# A nanobody against prokaryotic metallothionein

Target, bacterial metallothionein: MARCEVCHKVDDERAFEVVMNASRHTFDTFQCAIDALAPVCETCGSRIVGHGVREENHLYCGAHCALLKNAAILARFID

Starting nanobody, numbered sequentially like the target: QVQLVESGGGLVQAGDSLRVSCAGSGFTSDEILMGWFRQAPGKEREFVASIFNADYINYADSVRGRFTISRDNAESMMYLQMNSLKPEDTAVYYCAAKAVELDSSGELILKEYWGQGTQVTVSS

Co-folded model of the target and the binder:
């Protein structure tokens, strides 16, 4: 029952469950949970731990990544 | 409260140069994406140039080589030097910015700001 869905270890003492969108997920570490469930920064691809920066349906790990992505988008979508 | 104010527009002859300025105030962040857009009568607004920092400067193809965007962060000023002006450069020129701010719920969001525009008219 306590098999981590990321590393596949069976851990009887440290395993925990996350219920998210009516789905049940089992992990043995918070790092595994982050690797599976945390949102991904649209600019750098890193998992976002914390609130990040929001723009509509996009999420970035910080101001630099948000603005850098916007600078690149402006350069491509002119007209 | 963020404000952007353009200045320096006017009437010039084809081939002349003109420099437009944008004064920014009220920003709470050091990281600001700024740029220039323009809109001619009966046309859609189009991108002219943007600057994030020295490594991220972009120009529309129609102005590359003739226009130069620059920024003085110490004075919160952005400039557009327009050389070799053509009648087709006639438009209202808008200063724009994007910056990260806290919203009323305490979340960090990306906000967009626009100036009122300055008219540039290039006669043949």

All structures and binding effects described here were computed, and none was measured.

## The CDR3 backbone pairing and CDR2

Step 1 applied N58V/L108I/I109E/L110W to the starting nanobody, which served as the template until a variant outscored it. Binder N58 had rested on target A75, and I109 had grazed V53 and R54. Binder L108 and L110 had paired backbones with target R54, their side chains meeting V53 and E55/L67 respectively. The variant scored below the template. It had no reliable predicted pose, so no single swap could be blamed.

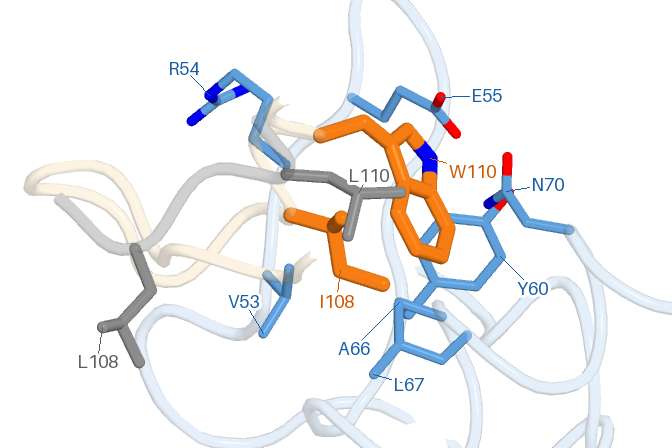
L110W and L108I overlaid on the earlier pose near target V53, R54, E55 and L67, with old side chains gray, new ones orange and target residues blue. These views use one predicted model apiece and draw its polar contacts as dashes; the discussion ignores those that don't recur across predictions.

Step 2 made L110R alone, replacing the leucine that lay against target E55 and L67. This scored below the template, with no dependable pose. Arginine might have paired with E55, but the cost of putting a charge against L67 probably mattered more.

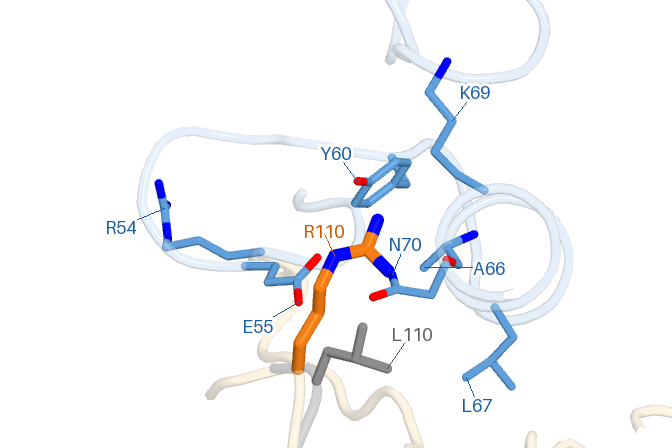
L110R overlaid on the earlier pose near target E55, L67 and N70.

Step 3 combined L33V/F52Y/N58P/L110M. Binder L33 had touched target N70 and A71, F52 had covered H64, L67 and L68, N58 had met A75, and L110 had met E55 and L67. The result was about level with the template, which stayed. V33 added L67, Y52 hydrogen-bonded to H64, and P58 still met A75. M110 kept the backbone bond to R54 and lay against V53, E55, A66 and N70, suggesting that a flexible, nonpolar chain suited this spot.

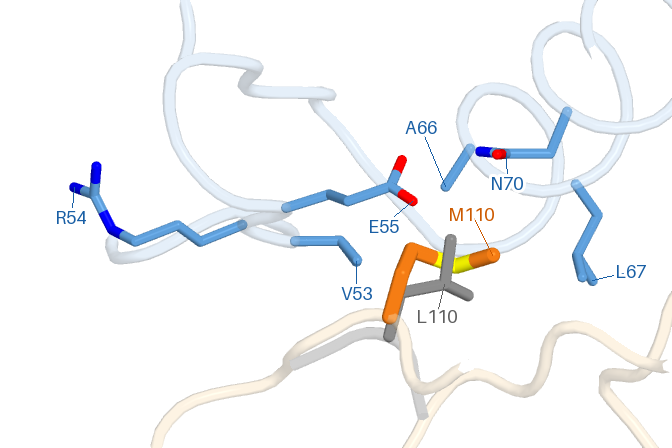
L110M beside target V53, R54, E55, A66 and N70.

In step 4, N58R lengthened the binder side chain next to target A75. It scored roughly even with the template and was not kept. The arginine only brushed A71 and L74, so this position probably contributed little.

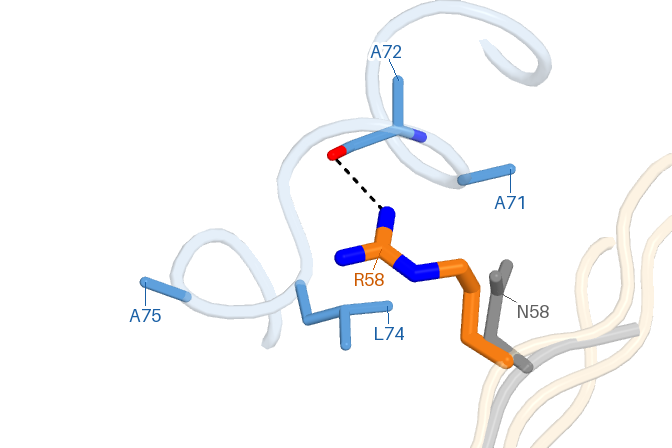
N58R near target A71, L74 and A75.

## Around the target's L67 and N70

Step 5 tried I32A/L33Y/Y56V/L110N. Binder I32 had grazed target L67, L33 had met N70 and A71, Y56 had leaned on L68, and L110 had covered E55 and L67. The set came in below the template, and its placement was uncertain. Crowding at 33 or lost nonpolar cover at 56 and 110 could each have been responsible.

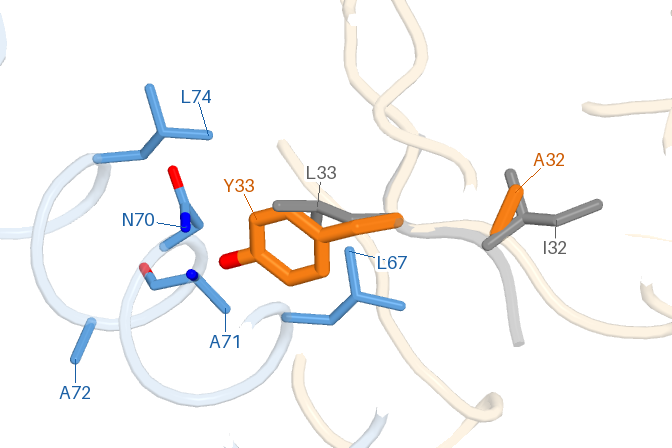
L33Y and I32A overlaid on the earlier pose near target L67, N70 and A71.

Step 6 introduced K98I/V100P/I109L/L110F. Binder K98 had formed a salt bridge with target E55 and a hydrogen bond to N70. V100 had sat against V53 and A63, I109 loosely beside V53 and R54, and L110 against E55 and L67. This variant scored below the template and could not be placed reliably. Isoleucine cannot make lysine's polar bonds, and proline may have distorted the loop.

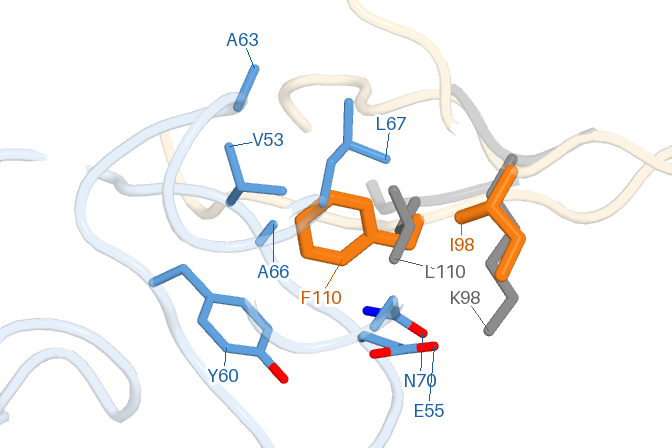
L110F and K98I overlaid on the earlier pose near target E55, L67 and N70.

Step 7, K98L/L108Y/I109T/L110S, changed the same binder lysine, the partner of target E55 and N70, along with the stretch running beside V53 and R54. It fell below the template, without a trustworthy pose. Losing the salt bridge and shrinking the side chain over L67 were plausible causes, though neither was isolated.

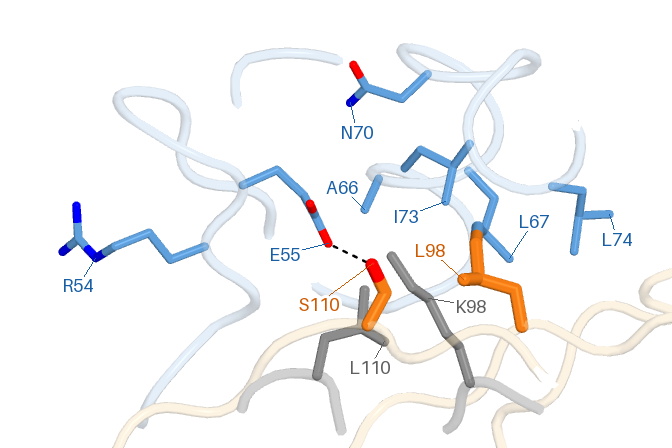
L110S and K98L near target R54, E55, L67 and N70.

Step 8 was L33Q/Y56W/L108A/I109V. Binder L33 had contacted target N70 and A71, Y56 had contacted L68, and L108 and, more faintly, I109 had lain along V53 and R54. The score was below the template's. With no firm pose, there were no contacts to explain why.

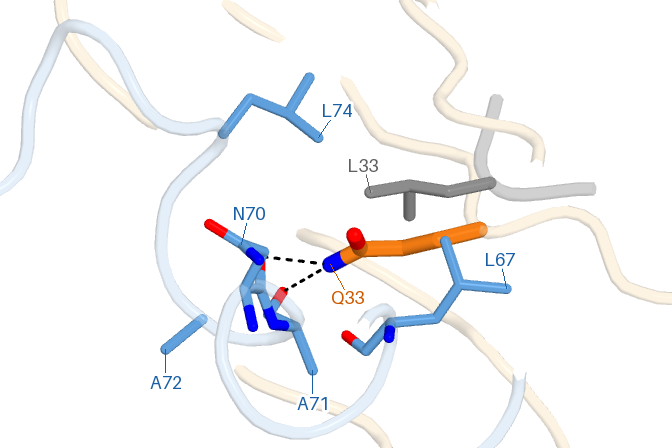
L33Q near target L67, N70 and A71.

Step 9 brought together E31I/N58F/A99G/L110Q. Binder E31 had hydrogen-bonded to the backbone of target H64, N58 had touched A75, A99 had skimmed L67, and L110 had met E55 and L67. The variant landed below the template, its pose unresolved. Removing E31's bond or putting a polar group over L67 may have hurt.

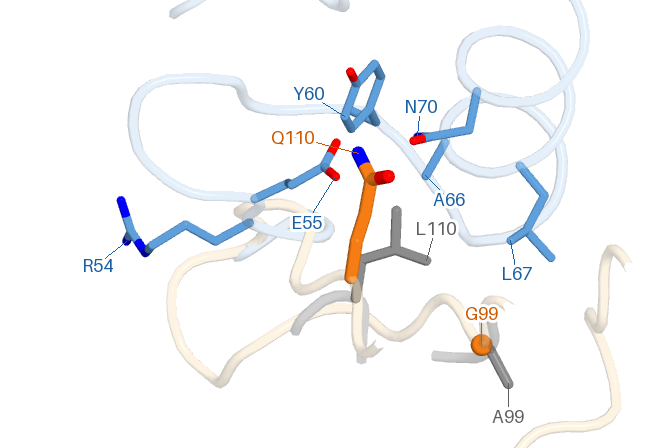
L110Q and A99G overlaid on the earlier pose near target E55, L67 and N70.

Step 10 made only L110E, at the binder leucine between target E55 and L67. It scored below the template and gave no credible pose. Repulsion from E55 was possible, but since arginine had also fared poorly, the simpler inference was that this site disfavored either charge.

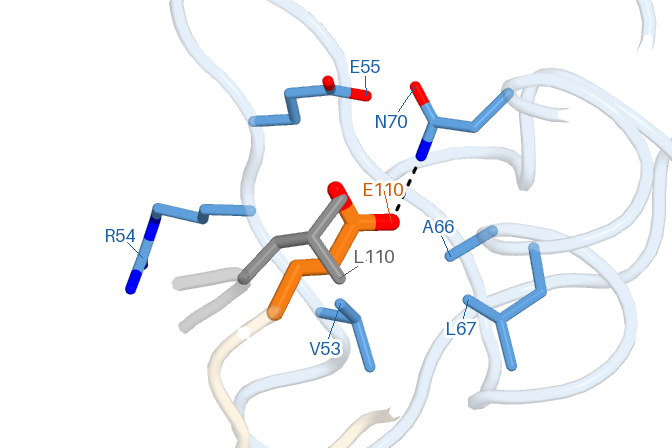
L110E near target R54, E55 and L67.

## The base of CDR3

Step 11, E112K, reversed the charge of a binder residue that had made no lasting contact with the target. It scored far above the template and replaced it. K112 lay against target F77 and hydrogen-bonded to the backbone of F77 and I78. Binder L33 and F37 also gained contact with F77, while N58 left A75. Lysine can donate hydrogen bonds to backbone carbonyls, which glutamate cannot, and the swap removed a negative charge near the target's acidic C-terminus. Either effect may have helped that end settle against the nanobody.

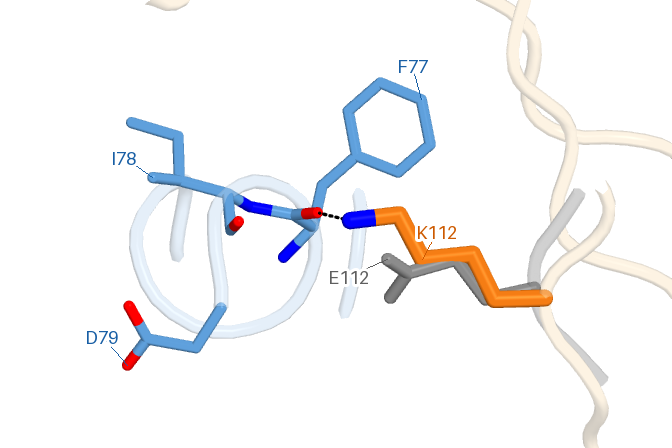
E112K beside target F77, I78 and D79.

## CDR2 and the tip of CDR3

Step 12 made F52W, enlarging the binder ring that now covered target H64, L67, L68 and A71. The swap scored above the template and was carried forward with K112. Tryptophan touched the same residues, and binder E31 gained contact with L67. The broader ring probably covered this largely nonpolar helical surface more fully.

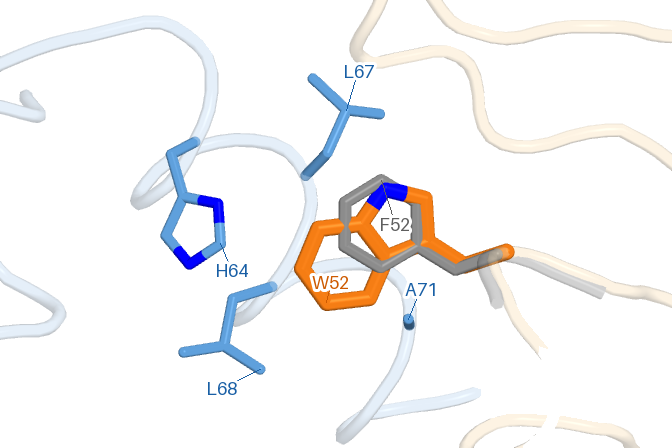
F52W against target H64, L67, L68 and A71.

Step 13 tested S105G/E107Y/L108H/I109T. Binder S105 had had no stable partner, E107 had formed a salt bridge with target R54, L108 had met V53 and the R54 backbone, and I109 had grazed both residues. Scoring above the template, this variant became the new one. Y107 gave up the salt bridge to lie against target G52, R54 and L59. H108 rested on H51 and paired backbones with G52 as well as R54, and binder G106 gained a backbone bond to H51. G105 and T109 touched only lightly. The extended pairing and aromatic contact likely outweighed the lost ion pair, though no swap could be credited alone.

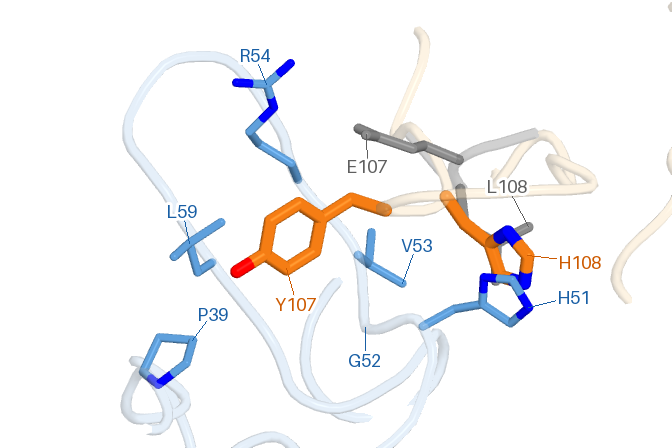
E107Y and L108H along target H51, G52, R54 and L59.

## The target's helical face and its flanks

Step 14 applied S29I/E31S/N58F/K112V. Binder S29 had skimmed target A63, and E31 had touched A63, H64 and L67 while hydrogen-bonding to H64. N58 had met L74, and K112 had held F77. The outcome was below the template. I29 found no lasting partner, and F58 still met L74. S31 and V112 only grazed L67 and F77 respectively, and binder L110 lost its backbone bond to R54. The shorter side chains probably loosened both edges of the site.

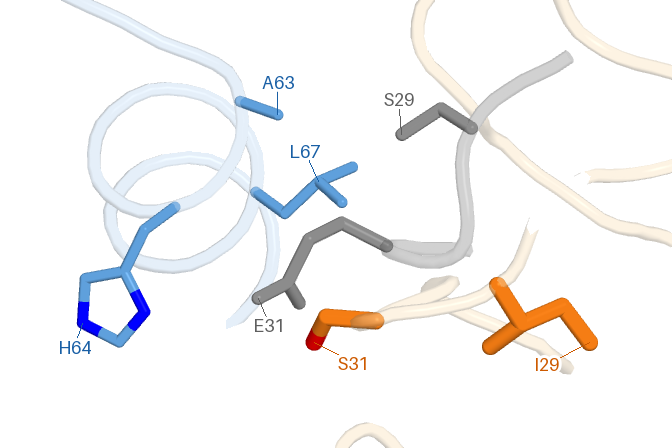
E31S and S29I near target A63, H64 and L67.

Step 15 made Y56D/A97H/S104P/G106S. Binder Y56 had covered target L68, A71 and A72, A97 had brushed F77, S104 had brushed H51, and G106 had bonded to H51 through the backbone. This set scored below the template. The last three positions kept their contacts, but D56 hardly reached L68 and A71, and binder E31 lost its bond to H64. A small charged residue on that nonpolar patch was the likeliest cause, though it was not tested alone.

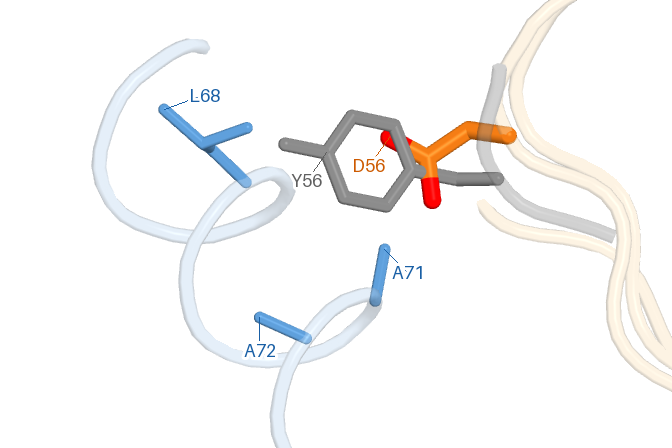
Y56D near target L68, A71 and A72.

Step 16 combined I32V/Y107F/L110F/K112R. Binder I32 had grazed target L67, Y107 had lain on G52, R54 and L59, L110 had met E55, L67 and the R54 backbone, and K112 had held F77. The variant fell far below the template. V32 lost its light touch, while F107 kept the tyrosine's contacts and added P39. F110 touched more of the target but lost the backbone bond to R54. R112 shifted from F77 to I78, and binder L33 came away from N70 and A71. Bulk at 110 may have pried the interface apart, although the other swaps could have contributed.

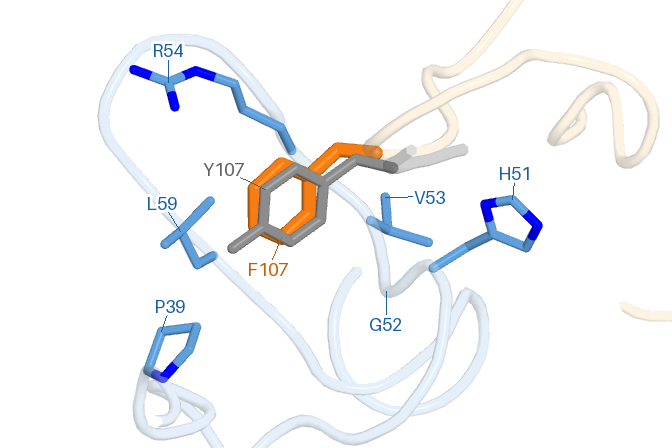
Y107F beside target P39, G52, R54 and L59.

Step 17, S50K/A96F/T109S/K112M, centered on target F77. Binder S50 had touched it, A96 had grazed it, and K112 had bonded to its backbone, while T109 had sat loosely by V53 and R54. The score was about equal to the template's, and the swaps were not kept. M112 lost steady contact and S109 changed little. However, K50 hydrogen-bonded to the backbone of N70 and A71 and lay against L74 and F77, and F96 also met F77. These gains may have offset the loss of K112.

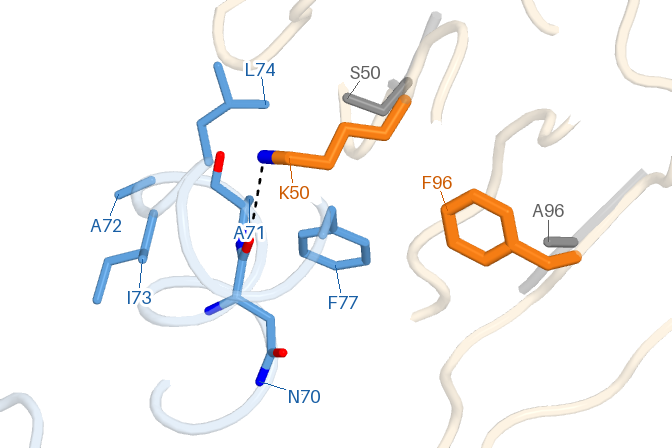
S50K and A96F near target N70, A71, L74 and F77.

Step 18 made E31D alone, shortening the binder side chain that touched target A63, H64 and L67 and hydrogen-bonded to H64. It scored below the template. D31 retained only L67, and farther away binder G106 lost its bond to H51 and Y107 left G52 and L59. Since the charge was unchanged, glutamate's reach was probably what mattered.

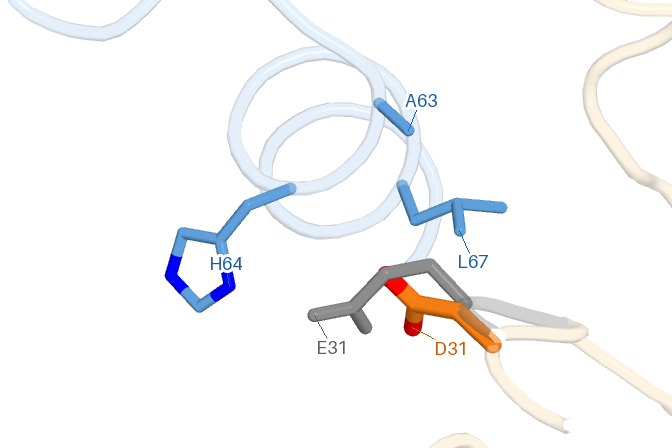
E31D near target A63, H64 and L67.

## The whole interface

The best design came from step 13. It carried F52W/S105G/E107Y/L108H/I109T/E112K and scored far above the start, with a confidently predicted interface.

Final nanobody: QVQLVESGGGLVQAGDSLRVSCAGSGFTSDEILMGWFRQAPGKEREFVASIWNADYINYADSVRGRFTISRDNAESMMYLQMNSLKPEDTAVYYCAAKAVELDSGGYHTLKKYWGQGTQVTVSS

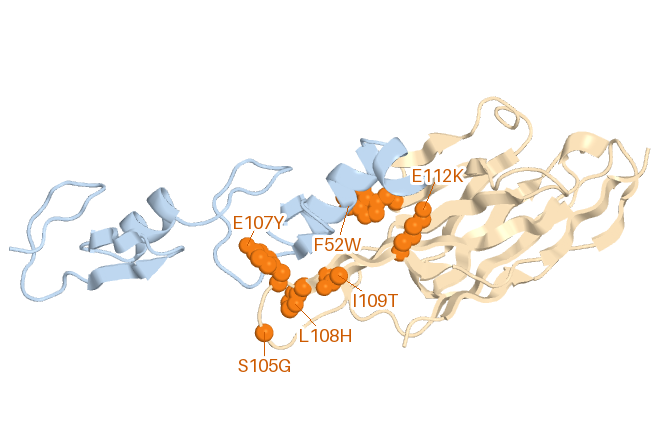
The final complex, with the target pale blue, the binder pale orange and side chains that differ from the start as orange spheres.

Along target H51 to E55, the predictions favored backbone bonding from binder 106, 108 and 110, with an aromatic ring at 107 over R54 and L59. Binder 110 suited leucine and appeared to tolerate methionine, while K98 supplied the partner for E55 and N70.

On the helical face, they favored tryptophan at binder 52 and glutamate at 31 to reach target H64. Y56 covered L68, A71 and A72, and V100 sat against V53 and A63. At the target's C-terminal end, they favored lysine over glutamate at binder 112, with L33, F37 and F47 gathered around F77 and I78. Binder 58 seemed permissive.

The clearest things to avoid were a charge at binder 110 and a shorter side chain at 31. Judging only from combined swaps, the predictions also disfavored a bulky ring at 110, a nonpolar residue at 98 and a small side chain at 56.